Tuning a minibinder against ribosomal protein uL29

A helical surface crowded with arginine and lysine poses an awkward chemical problem. Its charges are comfortable in water, so a binder that covers the hydrophobic side chains between them must compensate for the water it displaces. The site studied here, on large ribosomal subunit protein uL29 from Chloroflexota, was such a surface. All structures and binding effects described here were computed, and none was measured.

Target sequence: MCAWQPINCQSKPALLHEGRRKVSKLKERRKQIQEYTLGEAQKELKELRLKLFNLRLQQQRGEVKNNRVFAQTRKDVARLLHHIAILESE

Starting binder, a helical design of 70 residues: MKKKEIKKFIKEFEKIFKAWDKWGEEYDEDEEIEEMIFEVIEILYELIRKGAGKEKIEEVMKVIMEILKE

Each trial edited the baseline, the best binder so far, and was compared with it. Residues belong to the binder unless identified as the target's.

Trial 1 made K7E+Y45N. K7 had no steady contact, while Y45, on the second helix, lay against target L81, H82 and A85 and hydrogen-bonded to that histidine. The variant ranked far lower and could not be placed reliably on the target. Losing the broad tyrosine ring was the likelier cause, although the charge reversal at position 7 may have contributed.

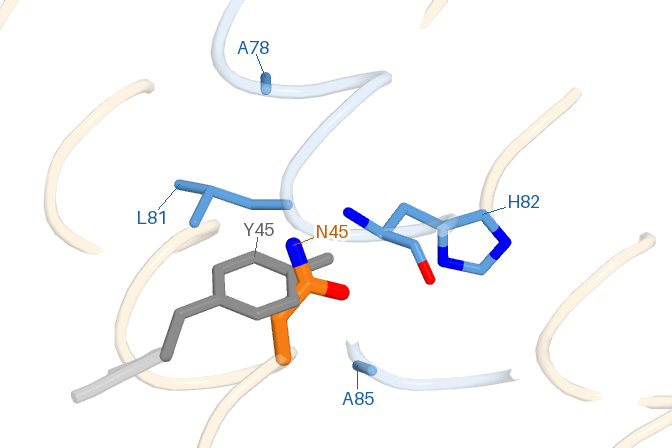
Y45N is shown with the old side chain in gray, the new one in orange and target A78, L81, H82 and A85 in blue. The close-ups each come from a single predicted structure, whose polar contacts are dashed; the text counts only contacts that most of the models share.

Trial 2 combined E34Q+F38W+Y45R. E34 grazed target R74, F38 rested on target L52, R74 and V77, and Y45 covered the patch around target L81. Predicted binding was far weaker, with no dependable arrangement of the complex. Tryptophan may have been too bulky, or arginine poorly suited to a largely hydrophobic patch.

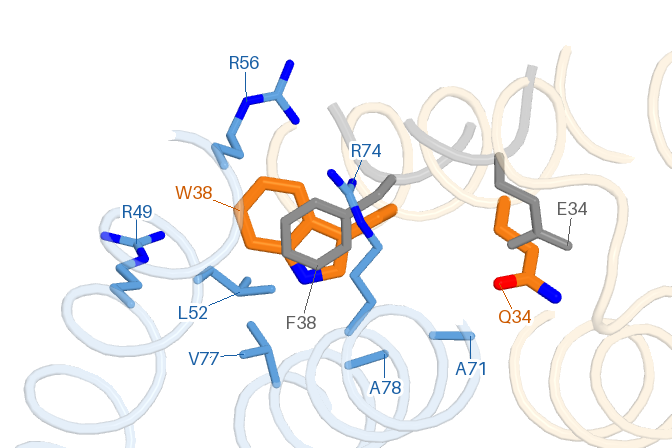
F38W and E34Q are shown near target L52, R56, R74 and V77.

Trial 3 introduced I10V+E31Y+E35L. I10, on the first helix, touched target H82 and I86. E31 met target N67 and formed a salt bridge with target R74, while E35 bridged target R56 and R74. The variant scored below the baseline, and its placement was uncertain. Removing two acids plausibly left those arginines short of partners.

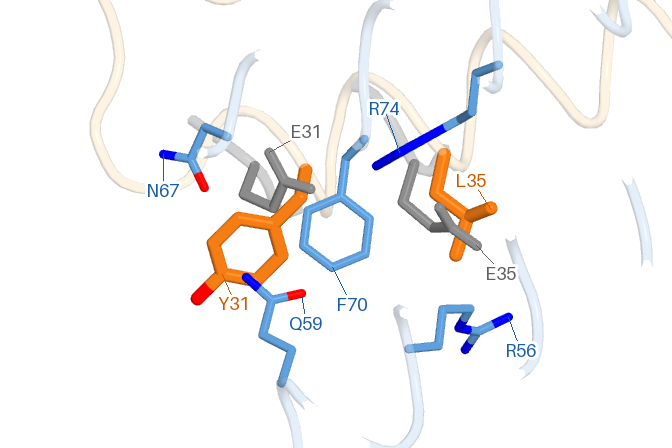
E31Y and E35L appear with target R56, Q59, N67 and R74.

Trial 4 tested F17A+E35V+F38Y. F17 lay across target A78, R79 and H82, while E35 and F38 both met target R74. The set was predicted to be severely damaging. No reliable complex emerged, but lost hydrophobic bulk, a lost charge and a hydroxyl added at a nonpolar contact were all possible causes.

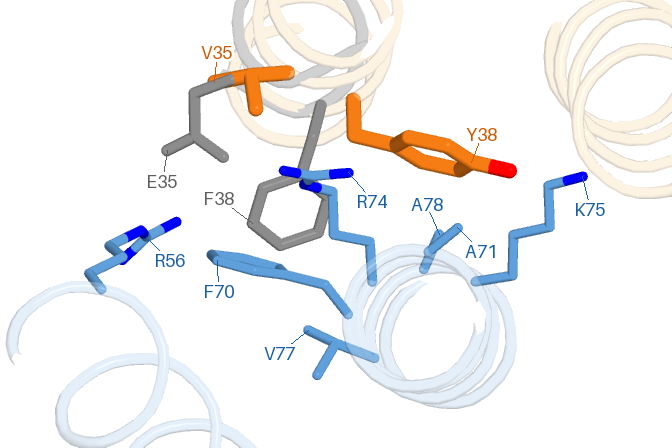
F38Y and E35V are overlaid on the earlier design's pose, near target R56, R74 and V77.

Trial 5 paired I6H+D21E. I6 touched target S89, and D21 formed salt bridges with target K75 and R79. The edits were predicted to be tolerated, leaving the baseline in place. H6 kept the old contact, E21 bridged target R30 and R79, and E34 picked up target K75. The charges seemed to have changed partners without net benefit.

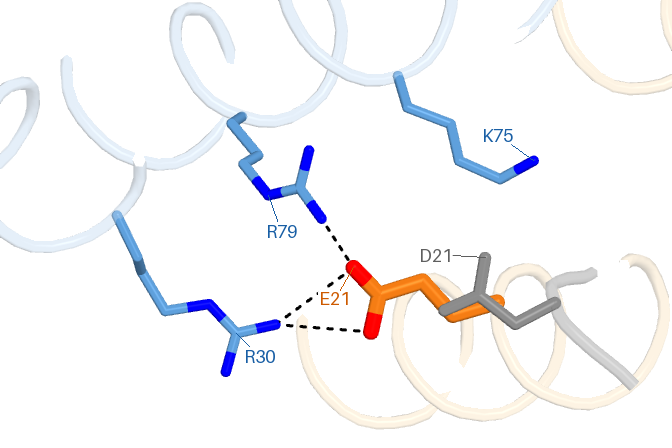
D21E is drawn among target R30, K75 and R79.

Trial 6 made I10T+E14G+E35Q. I10 touched target H82 and I86, E14 hydrogen-bonded to that histidine, and E35 paired with target R56 and R74. The variant ranked about level and was not kept. G14 lost contact, but T10 hydrogen-bonded to target H82, and Q35 to both arginines. These polar replacements may have covered the losses.

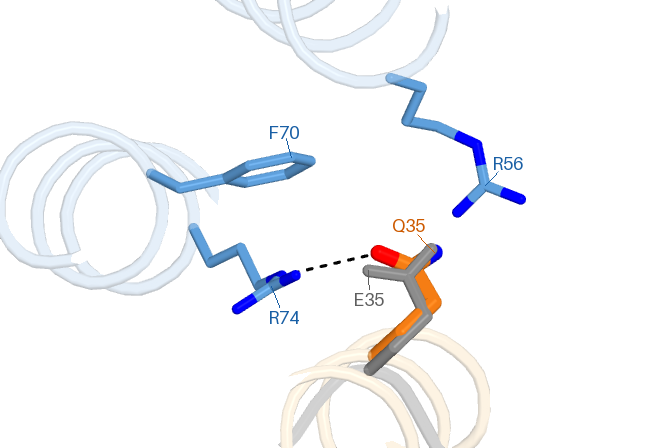
E35Q is shown beside target R56, F70 and R74.

Trial 7 brought together F13H+D21S+E35L. F13 leaned on target H82, while the two acids between them engaged target R56, R74, K75 and R79. The design scored far below the baseline, and its position on the target was unresolved. As in trial 3, stripping two acids from a basic site was a plausible cause, though F13H could also have mattered.

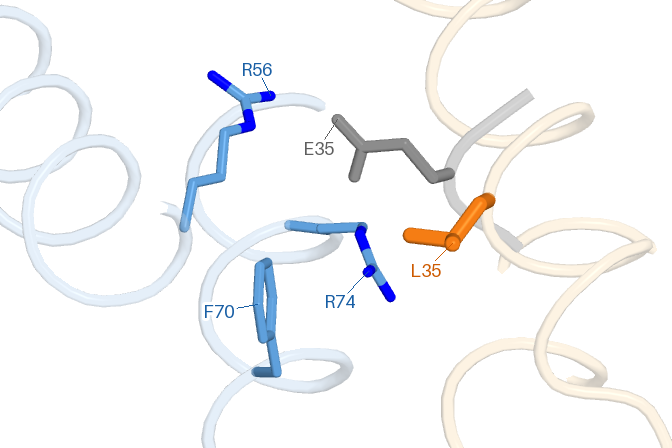
E35L is overlaid on the earlier design's pose, with target R56, F70 and R74.

Trial 8 tested K18D+G24S+E34D. Neither K18 nor G24 had a steady partner, and E34 only brushed target R74. Predicted binding was stronger, and this design became the baseline. D18 formed a salt bridge with target R30, S24 hydrogen-bonded to target K75, and D34 bridged target R74. Each edit gave a basic side chain a partner, which probably explained the gain, but their shares could not be separated.

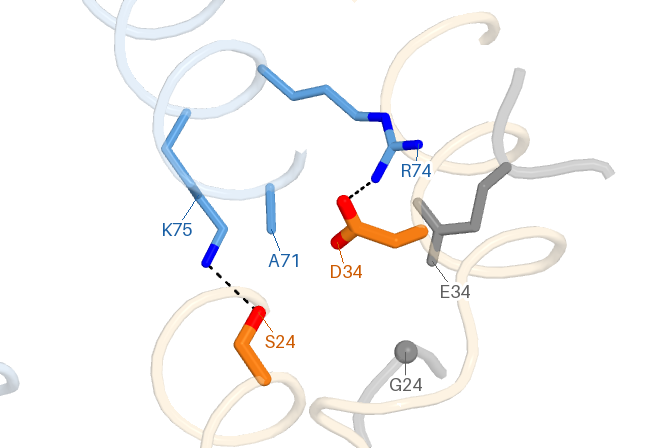
E34D and G24S appear with target A71, R74 and K75.

Trial 9 introduced K3N+E14R+E42S. K3 touched target S89, E14 hydrogen-bonded to target H82, and E42 paired with the target's R49. The combination was expected to hurt greatly and gave no trustworthy placement. Losing two acids while adding an arginine probably worsened the charge match.

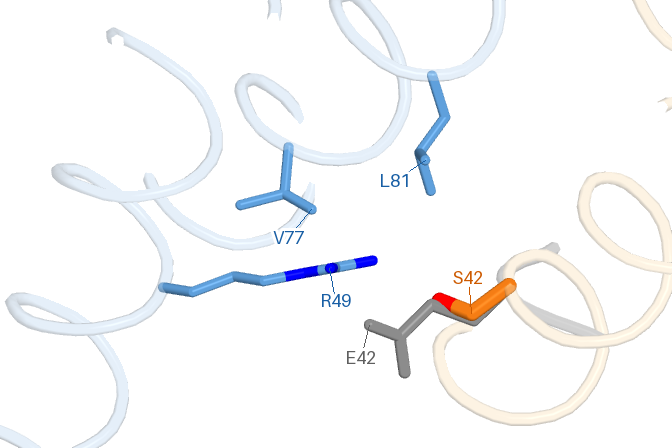
E42S is shown near target R49, V77 and L81.

Trial 10 made D28N+E35D+R49S. D28, in a loop, grazed target R68, E35 bridged target R56 and R74, and the binder's R49 paired with target E88. Predicted binding was essentially unchanged, so the baseline stayed. D35 kept both bridges, N28 and S49 had no steady contacts, and I10 lost touch with target A85. The bridge to target E88 thus appeared dispensable.

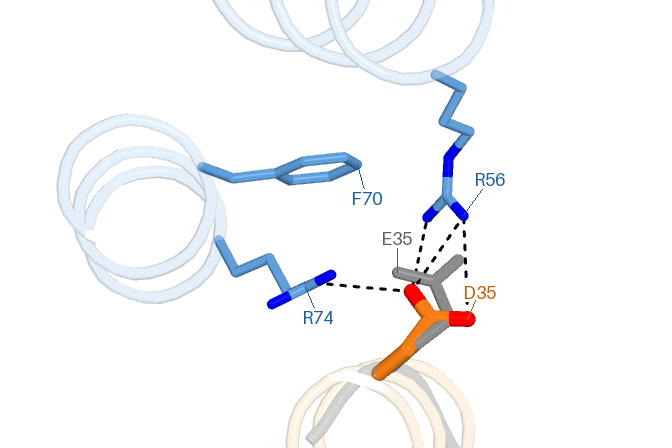
E35D is drawn with target R56, F70 and R74.

Trial 11 paired F17L+E31D. F17 covered target A78, R79 and H82, and E31 met target N67 and R74. The variant ranked higher, and both edits were carried forward. Both new residues kept the old partners, and D31 added a hydrogen bond to target Q59.

Nearby, D18 gained a bridge to target R79 and F13 reached target L81. I10 traded its packing against target H82 for a backbone hydrogen bond, and Y45 lost that histidine altogether. The smaller side chains may have let the helices settle differently.

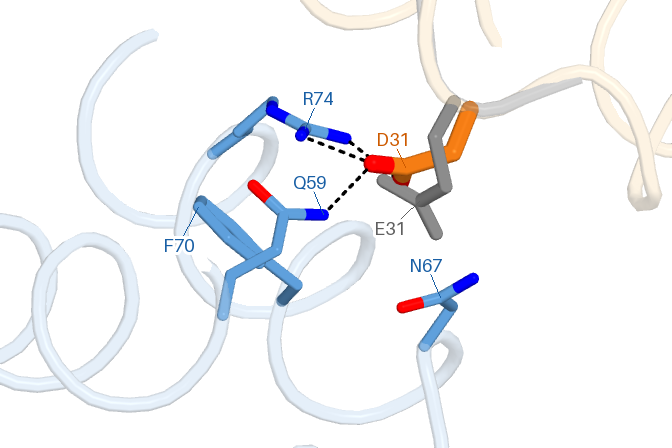
E31D appears among target Q59, N67, F70 and R74.

Trial 12 combined D31L+D34Y+E35I. All three acids bridged target R74, with D31 also meeting target Q59 and N67, and E35 target R56. The set was predicted to be damaging. L31 lost contact, I35 rested on target R74, and Y34 lay against target A71 and K75, hydrogen-bonding to the alanine's backbone. Even with extra packing by E42 and Y45, these contacts apparently could not replace the salt bridges.

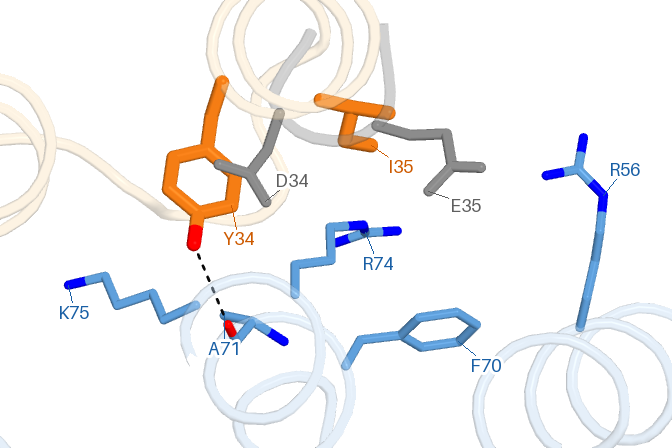
D34Y and E35I are shown with target R56, A71, R74 and K75.

Trial 13 tested I10L+D28P+D31E. I10 touched target A85 and I86 and made a backbone hydrogen bond to target H82, D28 had no steady partner, and D31 met target Q59, N67 and R74. The design scored above the baseline and replaced it. L10 kept the same contacts, P28 made none, the restored E31 held only its bridge to target R74, and F13 lost target L81. The contacts did not explain the gain, though leucine's preference for helices or a loop stiffened by proline might.

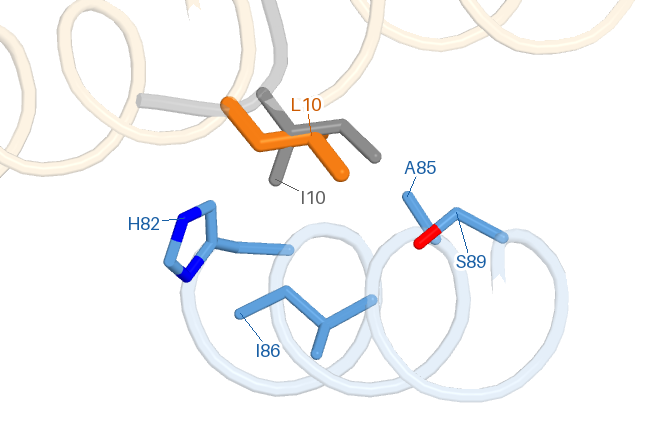
I10L is drawn beside target H82, A85, I86 and S89.

Trial 14 made E31D+G53S+K69A. E31 bridged target R74, while G53 in a loop and K69 on the third helix had no steady contacts. The variant scored about level and was set aside. D31 kept the bridge and touched target N67, and the other positions stayed out of contact, suggesting that either acid could serve at position 31.

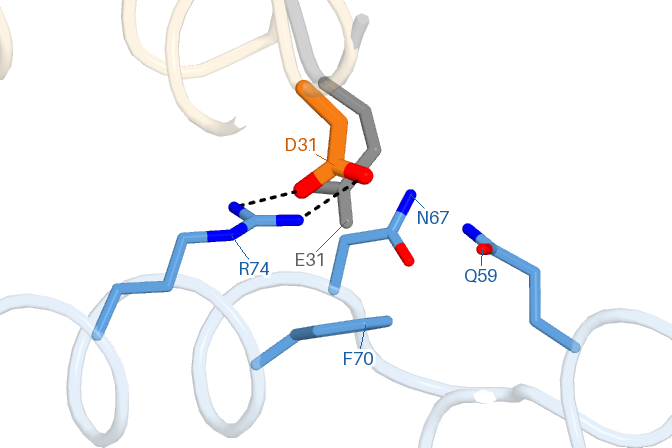
E31D is shown near target Q59, N67, F70 and R74.

Trial 15 introduced E14G+E35R+I41F. E14 rested on target H82, E35 bridged target R56 and R74, and I41 skimmed target A78. Predicted binding was weaker. G14 made only glancing contacts, F41 had no steady partner, and R35 brought a positive charge close to target R74. Repulsion was one possible cause, but the other edits were not excluded.

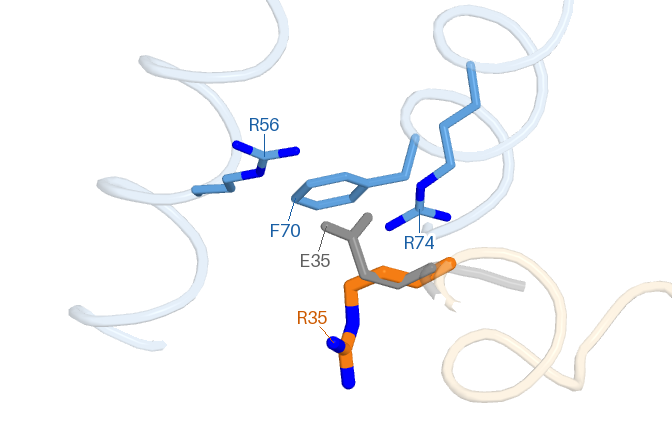
E35R appears with target R56, F70 and R74.

Trial 16 applied just E14G+I41F, again changing the residues beside target H82 and A78. This variant also ranked lower than the baseline, so a loss did not require E35R. G14 made a backbone hydrogen bond to target H82, and F41 again lacked steady contact. Since E14G had been tolerated in trial 6, albeit in different company, suspicion fell on I41F.

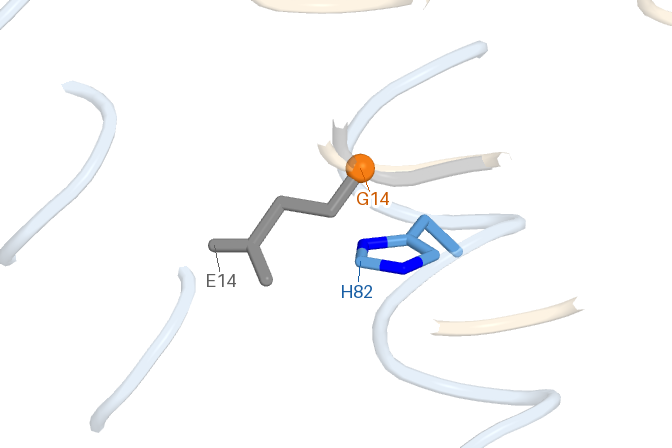
E14G is shown by target H82, with the old binder overlaid on the new pose.

Trial 17 combined E31D+I41F+L68V. E31 paired with target R74, I41 grazed target A78, and L68 had no steady contact. The edits were expected to hurt. D31 kept its bridge and added target Q59 and N67, while F41 and V68 stayed out of contact. L10 and D34 gained packing, and L17 lost a backbone hydrogen bond to target R79. I41F was again the common factor, perhaps because its ring disturbed the binder's own core, but it was never tested alone.

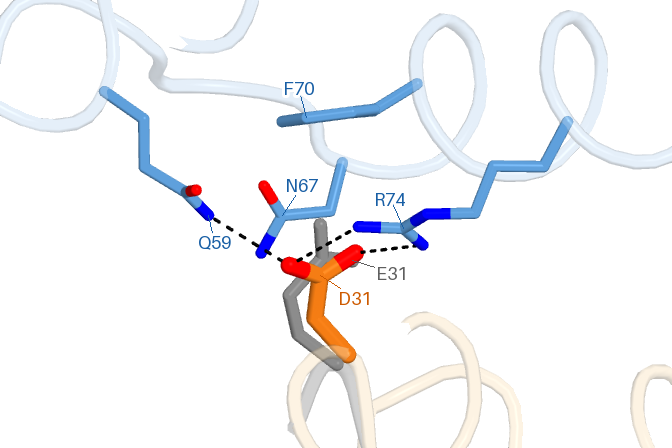
E31D is drawn with target Q59, N67, F70 and R74.

Trial 18 tested K3Y+F13Y+F38E. K3 brushed target S89, F13 touched target H82, and F38 covered target L52, R74 and V77. The variant ranked far lower. Y3 rested on target S89, and Y13 gained hydrogen bonds to the target's backbone. E38 bridged target R74 but abandoned target L52 and V77, while D34 and E35 lost their bridges to that arginine. The new acid seemed to displace existing partners while sacrificing a hydrophobic contact.

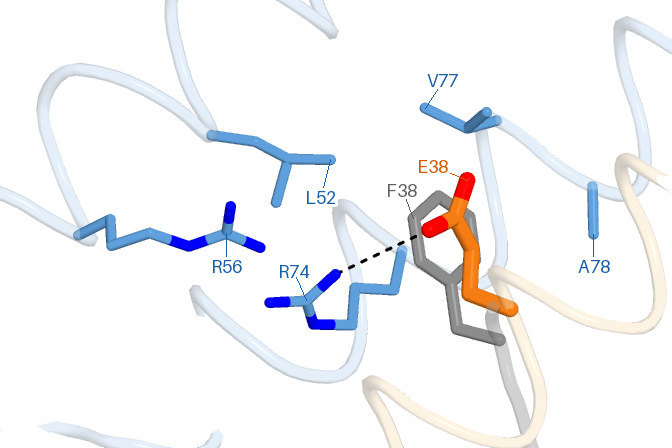
F38E appears among target L52, R56, R74 and V77.

The best design overall came from trial 13 and carried I10L+F17L+K18D+G24S+D28P+E34D. It ranked far higher than the starting binder, and its interface was predicted with confidence.

Final sequence: MKKKEIKKFLKEFEKILDAWDKWSEEYPEDEEIDEMIFEVIEILYELIRKGAGKEKIEEVMKVIMEILKE

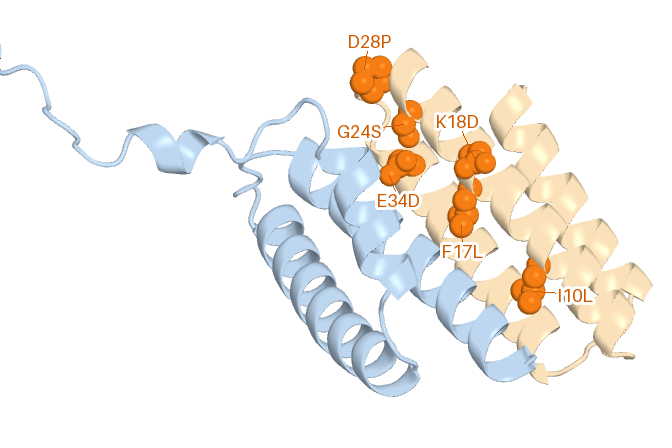
The final complex is shown with the target in pale blue, the binder in pale orange and the side chains changed from the start as orange spheres.

The predictions favored a binder with hydrophobic contacts flanked by acids. F38 covered target L52 and V77, and Y45 covered target L81 and A85. On the first helix, L10, F13, L17 and the never-edited W20 followed the target helix from R74 to I86. D18 and D21, assisted by the hydroxyl of S24, met target R30, K75 and R79. Acids at positions 31, 34 and 35 surrounded target R74, with E35 also reaching target R56, and E42 paired with the target's R49. Either acid appeared acceptable at 31, and aspartate or glutamine could stand in at 35.

The predictions disfavored designs that replaced F38 or Y45, put phenylalanine at 41, or exchanged several interface acids for hydrophobic or basic residues. Because edits always came in groups, these preferences remained inferences. The favored course was to keep the hydrophobic patches covered and give the target's basic side chains additional acidic or hydrogen-bonding partners without displacing those they already had.